# Mutating a nanobody against a DUF6922 protein

A helical phenylalanine lay at the heart of this site, with aromatic and threonine side chains from the nanobody gathered around it. The target was a DUF6922 domain-containing protein from Bacteroidota, and the sequence used may be just one domain of it.

Target: MDLPIRKELFWDINAAELDPVKHRRLIIERVFSLGTLDELRVILQFYGKEIIREEIMKVGYLDPKTFSFVVSYLKIPKTKMTCYIRKQLRPQHWT

Starting nanobody: EVQLVESGGGLVQAGGSLRLSCVASGITGGLLFMAWYRQPPGNERDWVATIGPEGTFYADSVKGRFTVSRDNAKNTLYLQMNSLEPEDTATYYCWDYTRRIWGQGTLVTVSS

In silico complex, binder last:
Amino acid sequence: MDLPIRKELFWDINAAELDPVKHRRLIIERVFSLGTLDELRVILQFYGKEIIREEIMKVGYLDPKTFSFVVSYLKIPKTKMTCYIRKQLRPQHWT
Amino acid sequence: EVQLVESGGGLVQAGGSLRLSCVASGITGGLLFMAWYRQPPGNERDWVATIGPEGTFYADSVKGRFTVSRDNAKNTLYLQMNSLEPEDTATYYCWDYTRRIWGQGTLVTVSS
Repeated sequence: MDLPIRKELFWDINAAELDPVKHRRLIIERVFSLGTLDELRVILQFYGKEIIREEIMKVGYLDPKTFSFVVSYLKIPKTKMTCYIRKQLRPQHWT
Repeated sequence: EVQLVESGGGLVQAGGSLRLSCVASGITGGLLFMAWYRQPPGNERDWVATIGPEGTFYADSVKGRFTVSRDNAKNTLYLQMNSLEPEDTATYYCWDYTRRIWGQGTLVTVSS
């Protein structure tokens, strides 16, 4: 990969097939969820905030910490996040 | 059809400068995600620089000396190469990530 992002973040894809344009949503999701601050700076510089906002809004699941960071840092209304909408539409188990 | 054509290569003395151009023809949608690579004589093709919509990245060996830029009105990618060293001698290629095509290359020779 032609970006300084660890290949270990993409354990489910052949590293030779990983492409920063074709797989941009996956790369953005993984770096926000599991990446270092340096890797986050890389994708912010390469894609820009506009593309990152567009792609992260379409991600189907983000863990609660990553979700909170994304909404706050990128200034995205929760109601525009696909992962939030899906969670509101699913039955919740109550313990 | 879509083609990338590099130009601006040549012979230059160490410490000199060159500006490479990569002109795209037959394209729609502009040059959004592009890179420069180089292949030194007898070696593999090495990454030099990458440019996206919002930012640029450089190999450590060229940081501070090379600058990648783009003119979307002319569908042209540039590589400004300053403080050239003999180790920069290579054939330089542009790469389009979106269309997955290479240019034909332009030879840069840096003499000591």

Every structure and change in binding described here was predicted, and none was measured. Residues are numbered sequentially along each chain, without an antibody numbering scheme.

That phenylalanine, target F46, met binder F33 from CDR1 and T50 and F57 from CDR2. Target D2 engaged the binder's framework residues Y37 and W47, along with Y97 of CDR3. CDR3 also covered the target loop of D19, P20 and V21. Each variant was built on the best design so far, called the reference, and compared with it.

## T98D

Binder T98, in CDR3, only grazed target V21. With aspartate there, the design ranked far higher and became the reference.

D98 also just grazed V21. Elsewhere, binder E54 gained packing against target Q45, and binder P53 lost its packing against target I51. These contacts did not explain so large a gain, although attraction to the nearby target R24 was one possibility.

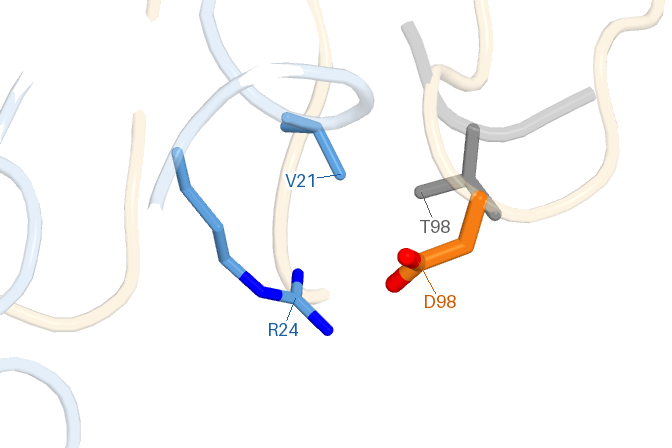
T98D is shown with the old side chain in gray, the new one in orange, and target V21 and R24 in blue. Only one of the repeated predictions is pictured each time, with dashes for its possible hydrogen bonds; the discussion ignores those that don't recur across predictions.

## P53G and D98T

This variant put glycine in place of CDR2's P53, which brushed target F46, Y47 and I51, and restored threonine at 98, beside target V21. The pair was predicted to be damaging and was dropped.

G53 formed a backbone hydrogen bond with target F46, and binder Y37 gained packing on target D2. However, binder Y97 lost its hydrogen bond to D2 and its packing on target D19. Giving up D98 probably contributed to the setback.

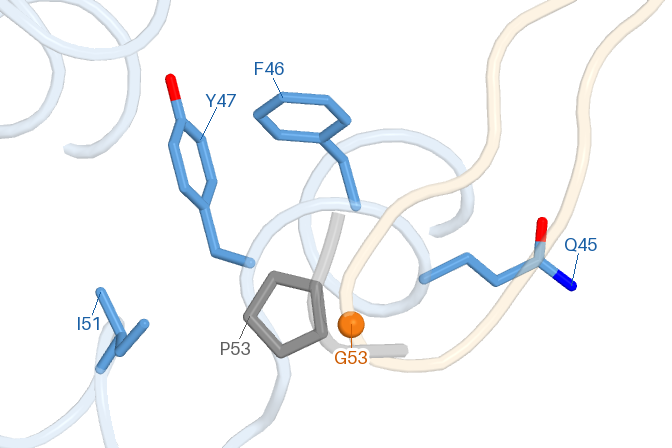
P53G is shown with target Q45, F46, Y47 and I51.

## I51V and G55L

Within CDR2, binder I51 lightly touched target F46, while G55 made a backbone-to-backbone hydrogen bond with target Q45. Mutating both made the modelled interaction much weaker, so the reference stood.

No reliable binding pose emerged. Glycine allows tight approaches and unusual backbone angles, which leucine may have prevented.

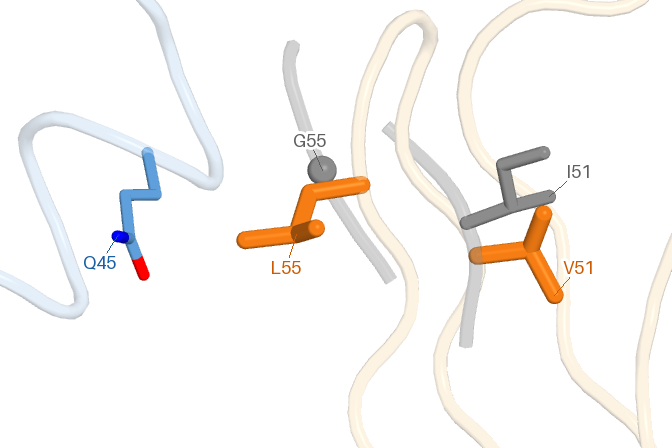
G55L and I51V appear with target Q45.

## F33W and T50A

Binder F33 rested against target V21, F46, Y47 and I51, and binder T50 against F46. Enlarging the first while shortening the second ranked far lower, and neither mutation was kept.

The nanobody could not be placed with confidence. Crowding by tryptophan and lost packing at alanine were both plausible causes.

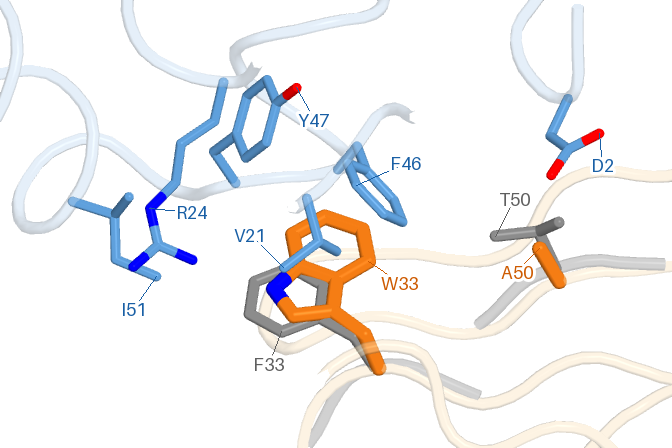
F33W and T50A are laid onto the reference pose near target D2, V21, F46 and Y47.

## P53F and F57L

Binder P53 had only glancing contacts, whereas F57 lay against target L3, P4, V42, Q45 and F46. This pair of CDR2 mutations was expected to hurt badly and was discarded.

The binding geometry became uncertain. Leucine may have failed to cover the broad patch under the flat ring, though the added bulk at 53 could also have interfered.

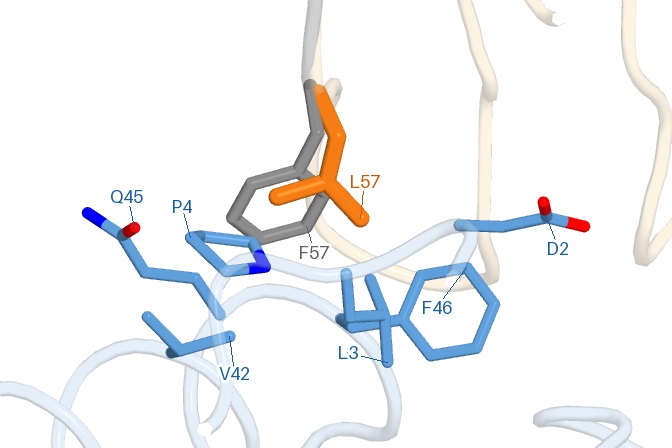
F57L is overlaid on the reference pose among target L3, P4, V42, Q45 and F46.

## I51V and P53L

Binder I51 and P53 both skimmed target F46, with the proline also brushing target Y47 and I51. Valine and leucine together were predicted to be advantageous, and both joined D98 in the reference.

V51 remained marginal, while L53 made a backbone hydrogen bond with target F46 and packed against Y47. Glycine had made the same bond, so leucine's nonpolar contact was a plausible source of the gain, although neither mutation was tested alone.

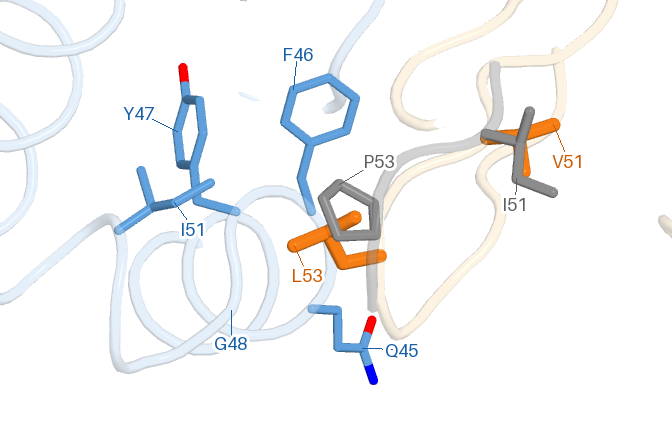
P53L and I51V are shown with target Q45, F46, Y47, G48 and I51.

## G52I and Y97F

Binder G52, in CDR2, lay at the edge of contact with target Q45 and F46. Binder Y97 hydrogen-bonded to target D2 and packed against P20 and V21. The double mutant ranked far lower and was set aside.

It had no dependable pose. Phenylalanine lacks the hydroxyl that can bond to aspartate, and isoleucine needs more room than glycine, so either could have been responsible.

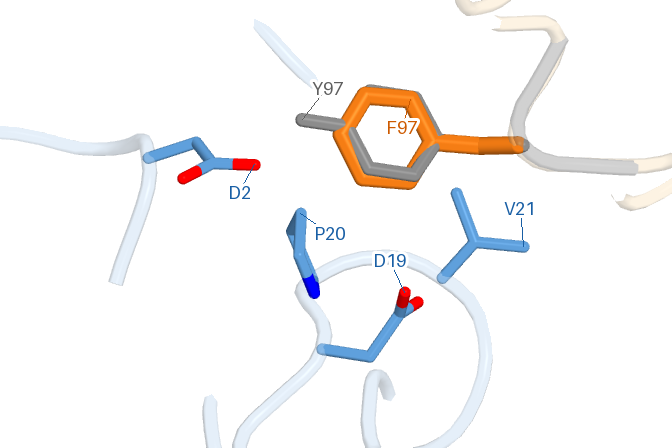
Y97F is placed on the reference pose beside target D2, D19, P20 and V21.

## G55T and Y97W

These mutations replaced binder G55, the backbone partner of target Q45, and Y97, a hydrogen-bond partner of target D2. The modelled interaction got much weaker, leaving the reference unchanged.

T55 packed against Q45, and W97 against target D19, P20 and V21, but both hydrogen bonds were gone. Packing apparently could not replace them.

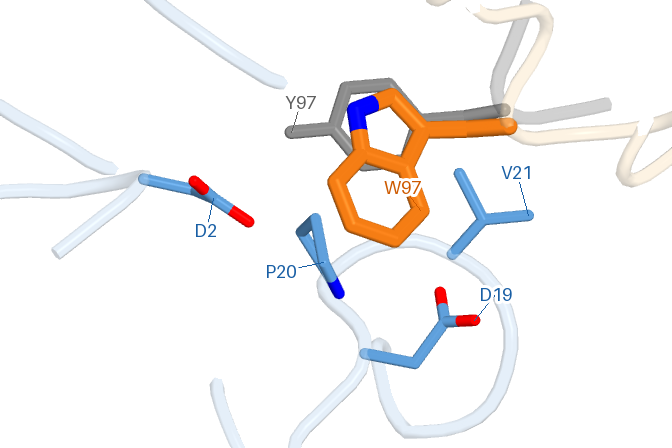
Y97W appears with target D2, D19, P20 and V21.

## E54R

Binder E54, in CDR2, leaned on target Q45 and shared a backbone hydrogen bond with it. Reversing its charge was predicted to be tolerated, with little change in rank, and the reference kept glutamate.

R54 lost the packing but retained the bond, suggesting that the backbone mattered more here than the charge.

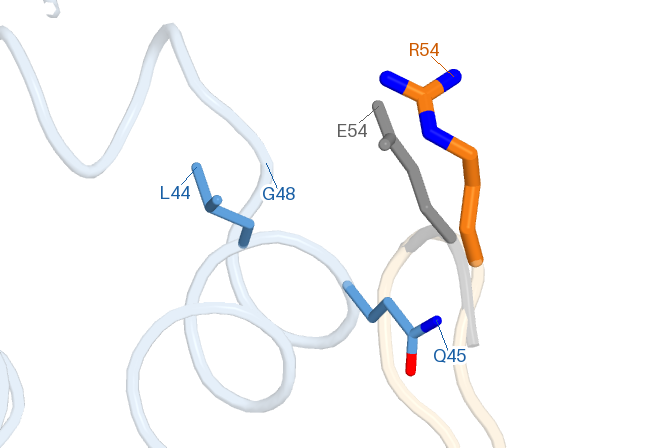
E54R is shown beside target L44, Q45 and G48.

## Y97V

Here binder Y97, which spanned target D2, P20 and V21, was mutated alone. Valine was predicted to be severely damaging and was not adopted.

No convincing pose was found. A short, nonpolar side chain cannot hydrogen-bond to D2, and it probably covered less of the loop.

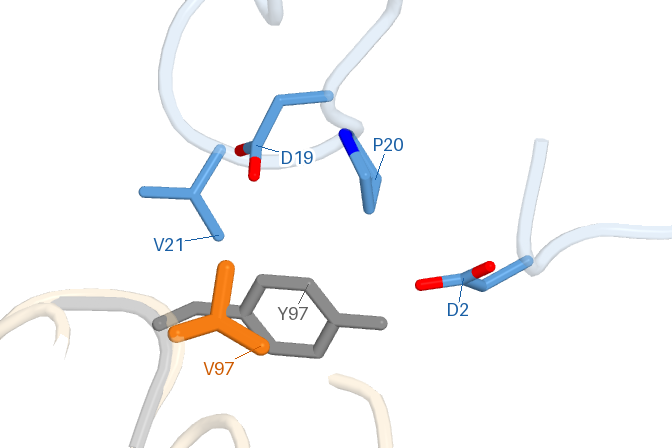
Y97V is laid onto the reference pose with target D2, D19, P20 and V21.

## G52P and G55L

Binder G52 grazed target Q45 and F46, and G55 bonded to the Q45 backbone. Replacing both glycines sent the variant far below the reference, which stayed.

Its placement was unresolved. Proline and leucine may have denied CDR2 the shape needed to meet the target helix.

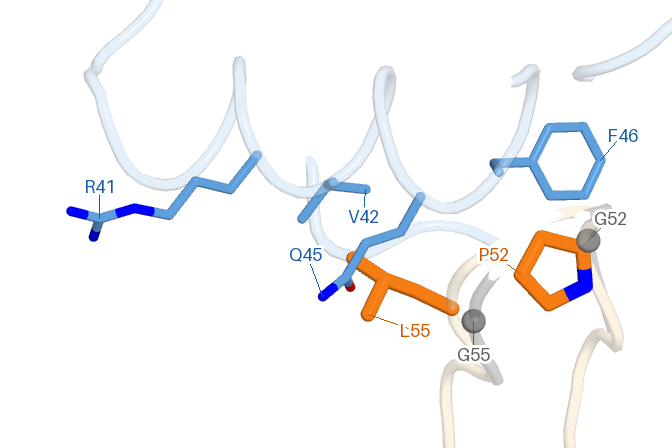
G55L and G52P are overlaid on the reference pose near target R41, V42, Q45 and F46.

## T50A and Y97M

In this reference, binder T50 hydrogen-bonded to the backbone of target D2 and packed against F46, while Y97 also bonded to D2. Alanine and methionine were expected to hurt greatly, and both were rejected.

The predicted arrangement was too uncertain to read. Removing both hydroxyls plausibly loosened the hold on D2.

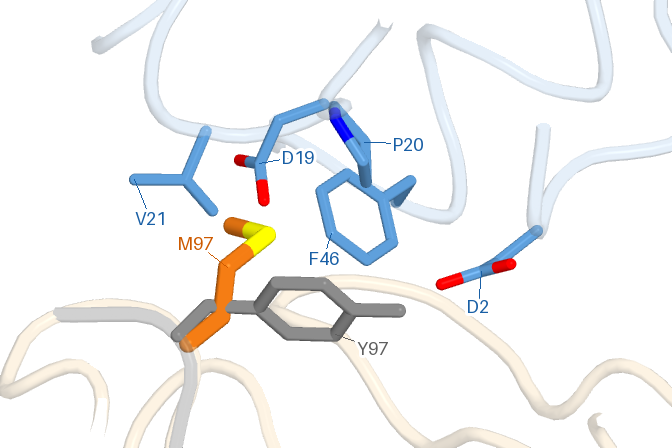
Y97M is placed on the reference pose with target D2, D19, P20, V21 and F46.

## G55R and Y97L

Binder G55 and Y97, bonded to target Q45 and D2 respectively, became arginine and leucine. The variant ranked lower and was not carried forward.

R55 packed against Q45 and hydrogen-bonded to it, though no longer backbone to backbone. L97 still covered target P20 and V21 but lost D2. The surviving contacts may explain why the setback was smaller than with G55T and Y97W.

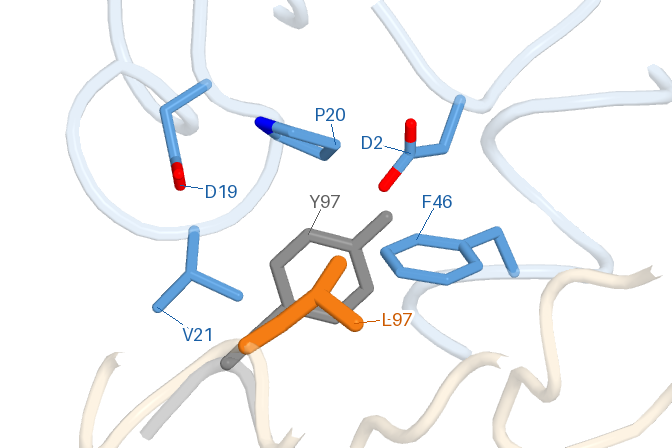
Y97L is shown with target D2, D19, P20, V21 and F46.

## R100L

Binder R100, in CDR3, formed a salt bridge with target D19. With leucine the modelled interaction got weaker, so arginine stayed.

L100 scarcely reached D19, and the lost charge pair was the likely cost.

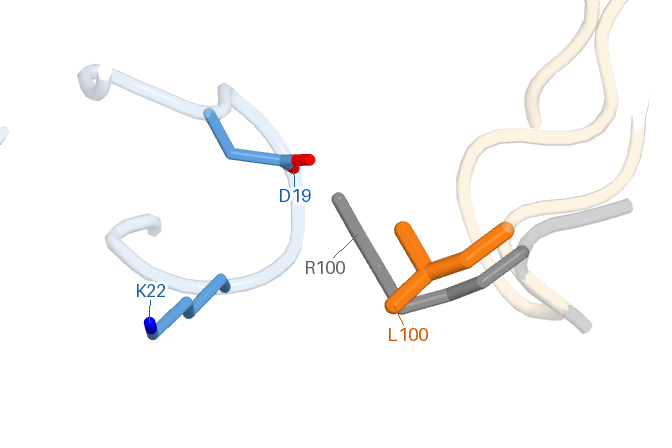
R100L appears beside target D19 and K22.

## F33Y

This mutation added a hydroxyl to binder F33, which sat among target V21, F46, Y47 and I51. It was predicted to be damaging, and phenylalanine was retained.

Y33 kept packing on F46 and Y47 and hydrogen-bonded to the Y47 backbone, while binder L53 gained a backbone bond with target Q45. Packing against target V21 and I51 disappeared, however, and that loss seemed to outweigh the new bonds.

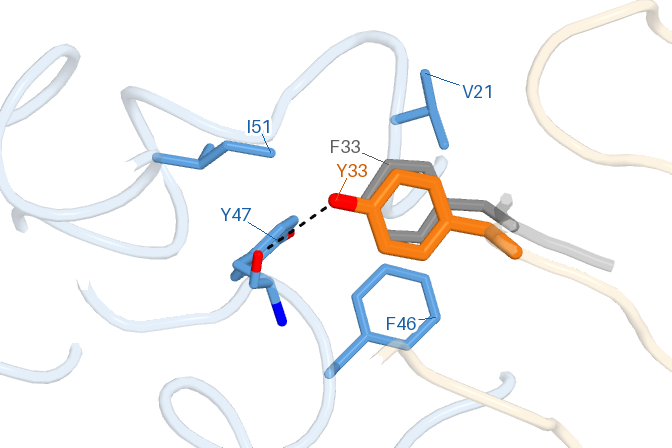
F33Y is shown among target V21, F46, Y47 and I51.

## L32K and V51I

Binder L32, in CDR1, had no persistent target contact, and V51 only brushed target F46. Lysine at 32, with isoleucine restored at 51, ranked higher and gave a new reference.

K32 found no steady partner either, and binder I51 still only brushed F46. The contacts therefore left the gain unexplained, and neither mutation could be credited alone.

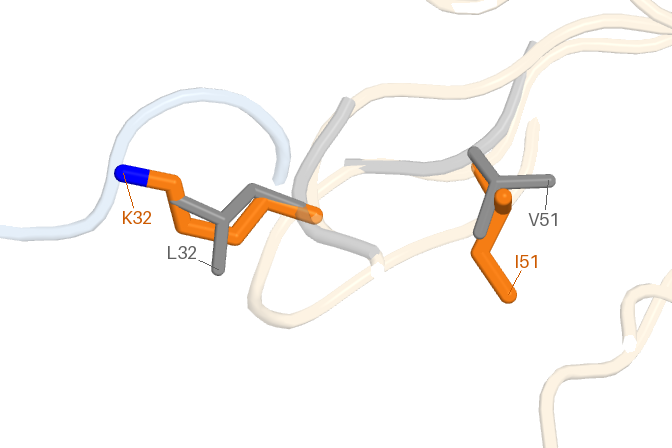
V51I and L32K are shown with no target residue close enough to draw.

## The design with L32K, P53L and T98D

That last variant was the best overall, carrying L32K, P53L and T98D. It ranked far above the start, and its interface was predicted with moderate confidence.

Final nanobody: EVQLVESGGGLVQAGGSLRLSCVASGITGGLKFMAWYRQPPGNERDWVATIGLEGTFYADSVKGRFTVSRDNAKNTLYLQMNSLEPEDTATYYCWDYDRRIWGQGTLVTVSS

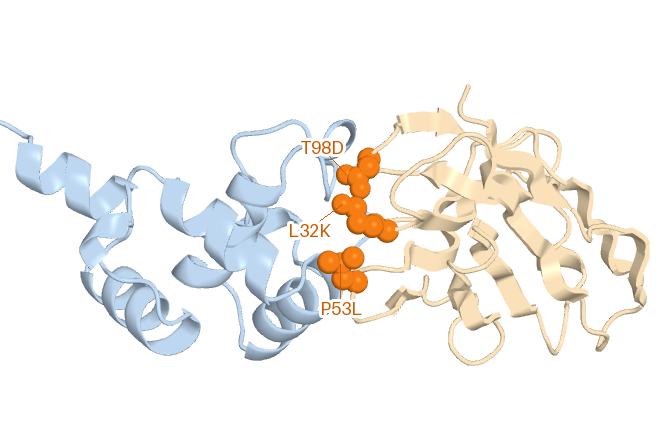
The final complex shows the target in pale blue and the binder in pale orange, with the L32K, P53L and T98D side chains as orange spheres.

## What the predictions favored

The predictions favored phenylalanines at binder positions 33 and 57, covering the largely nonpolar surface around target F46. Target D2 was held by binder Y37, W47, T50 and Y97. Tyrosine at 97 offered both a hydroxyl and a ring for packing, and every variant that replaced it ranked lower. Elsewhere in CDR3, arginine was preferred at 100, opposite target D19, and aspartate at 98, despite its scant contact.

Along target Q45 to Y47, the favored CDR2 made backbone hydrogen bonds, with leucine at 53, glycines at 52 and 55, and either glutamate or arginine at 54. The evidence for T50, G52, L53, G55 and F57, as for K32, came only from paired mutations. Within that limit, the predictions argued against enlarging those glycines, shrinking F57, adding bulk or polarity to F33, or removing the binder's polar partners for target D2 and D19.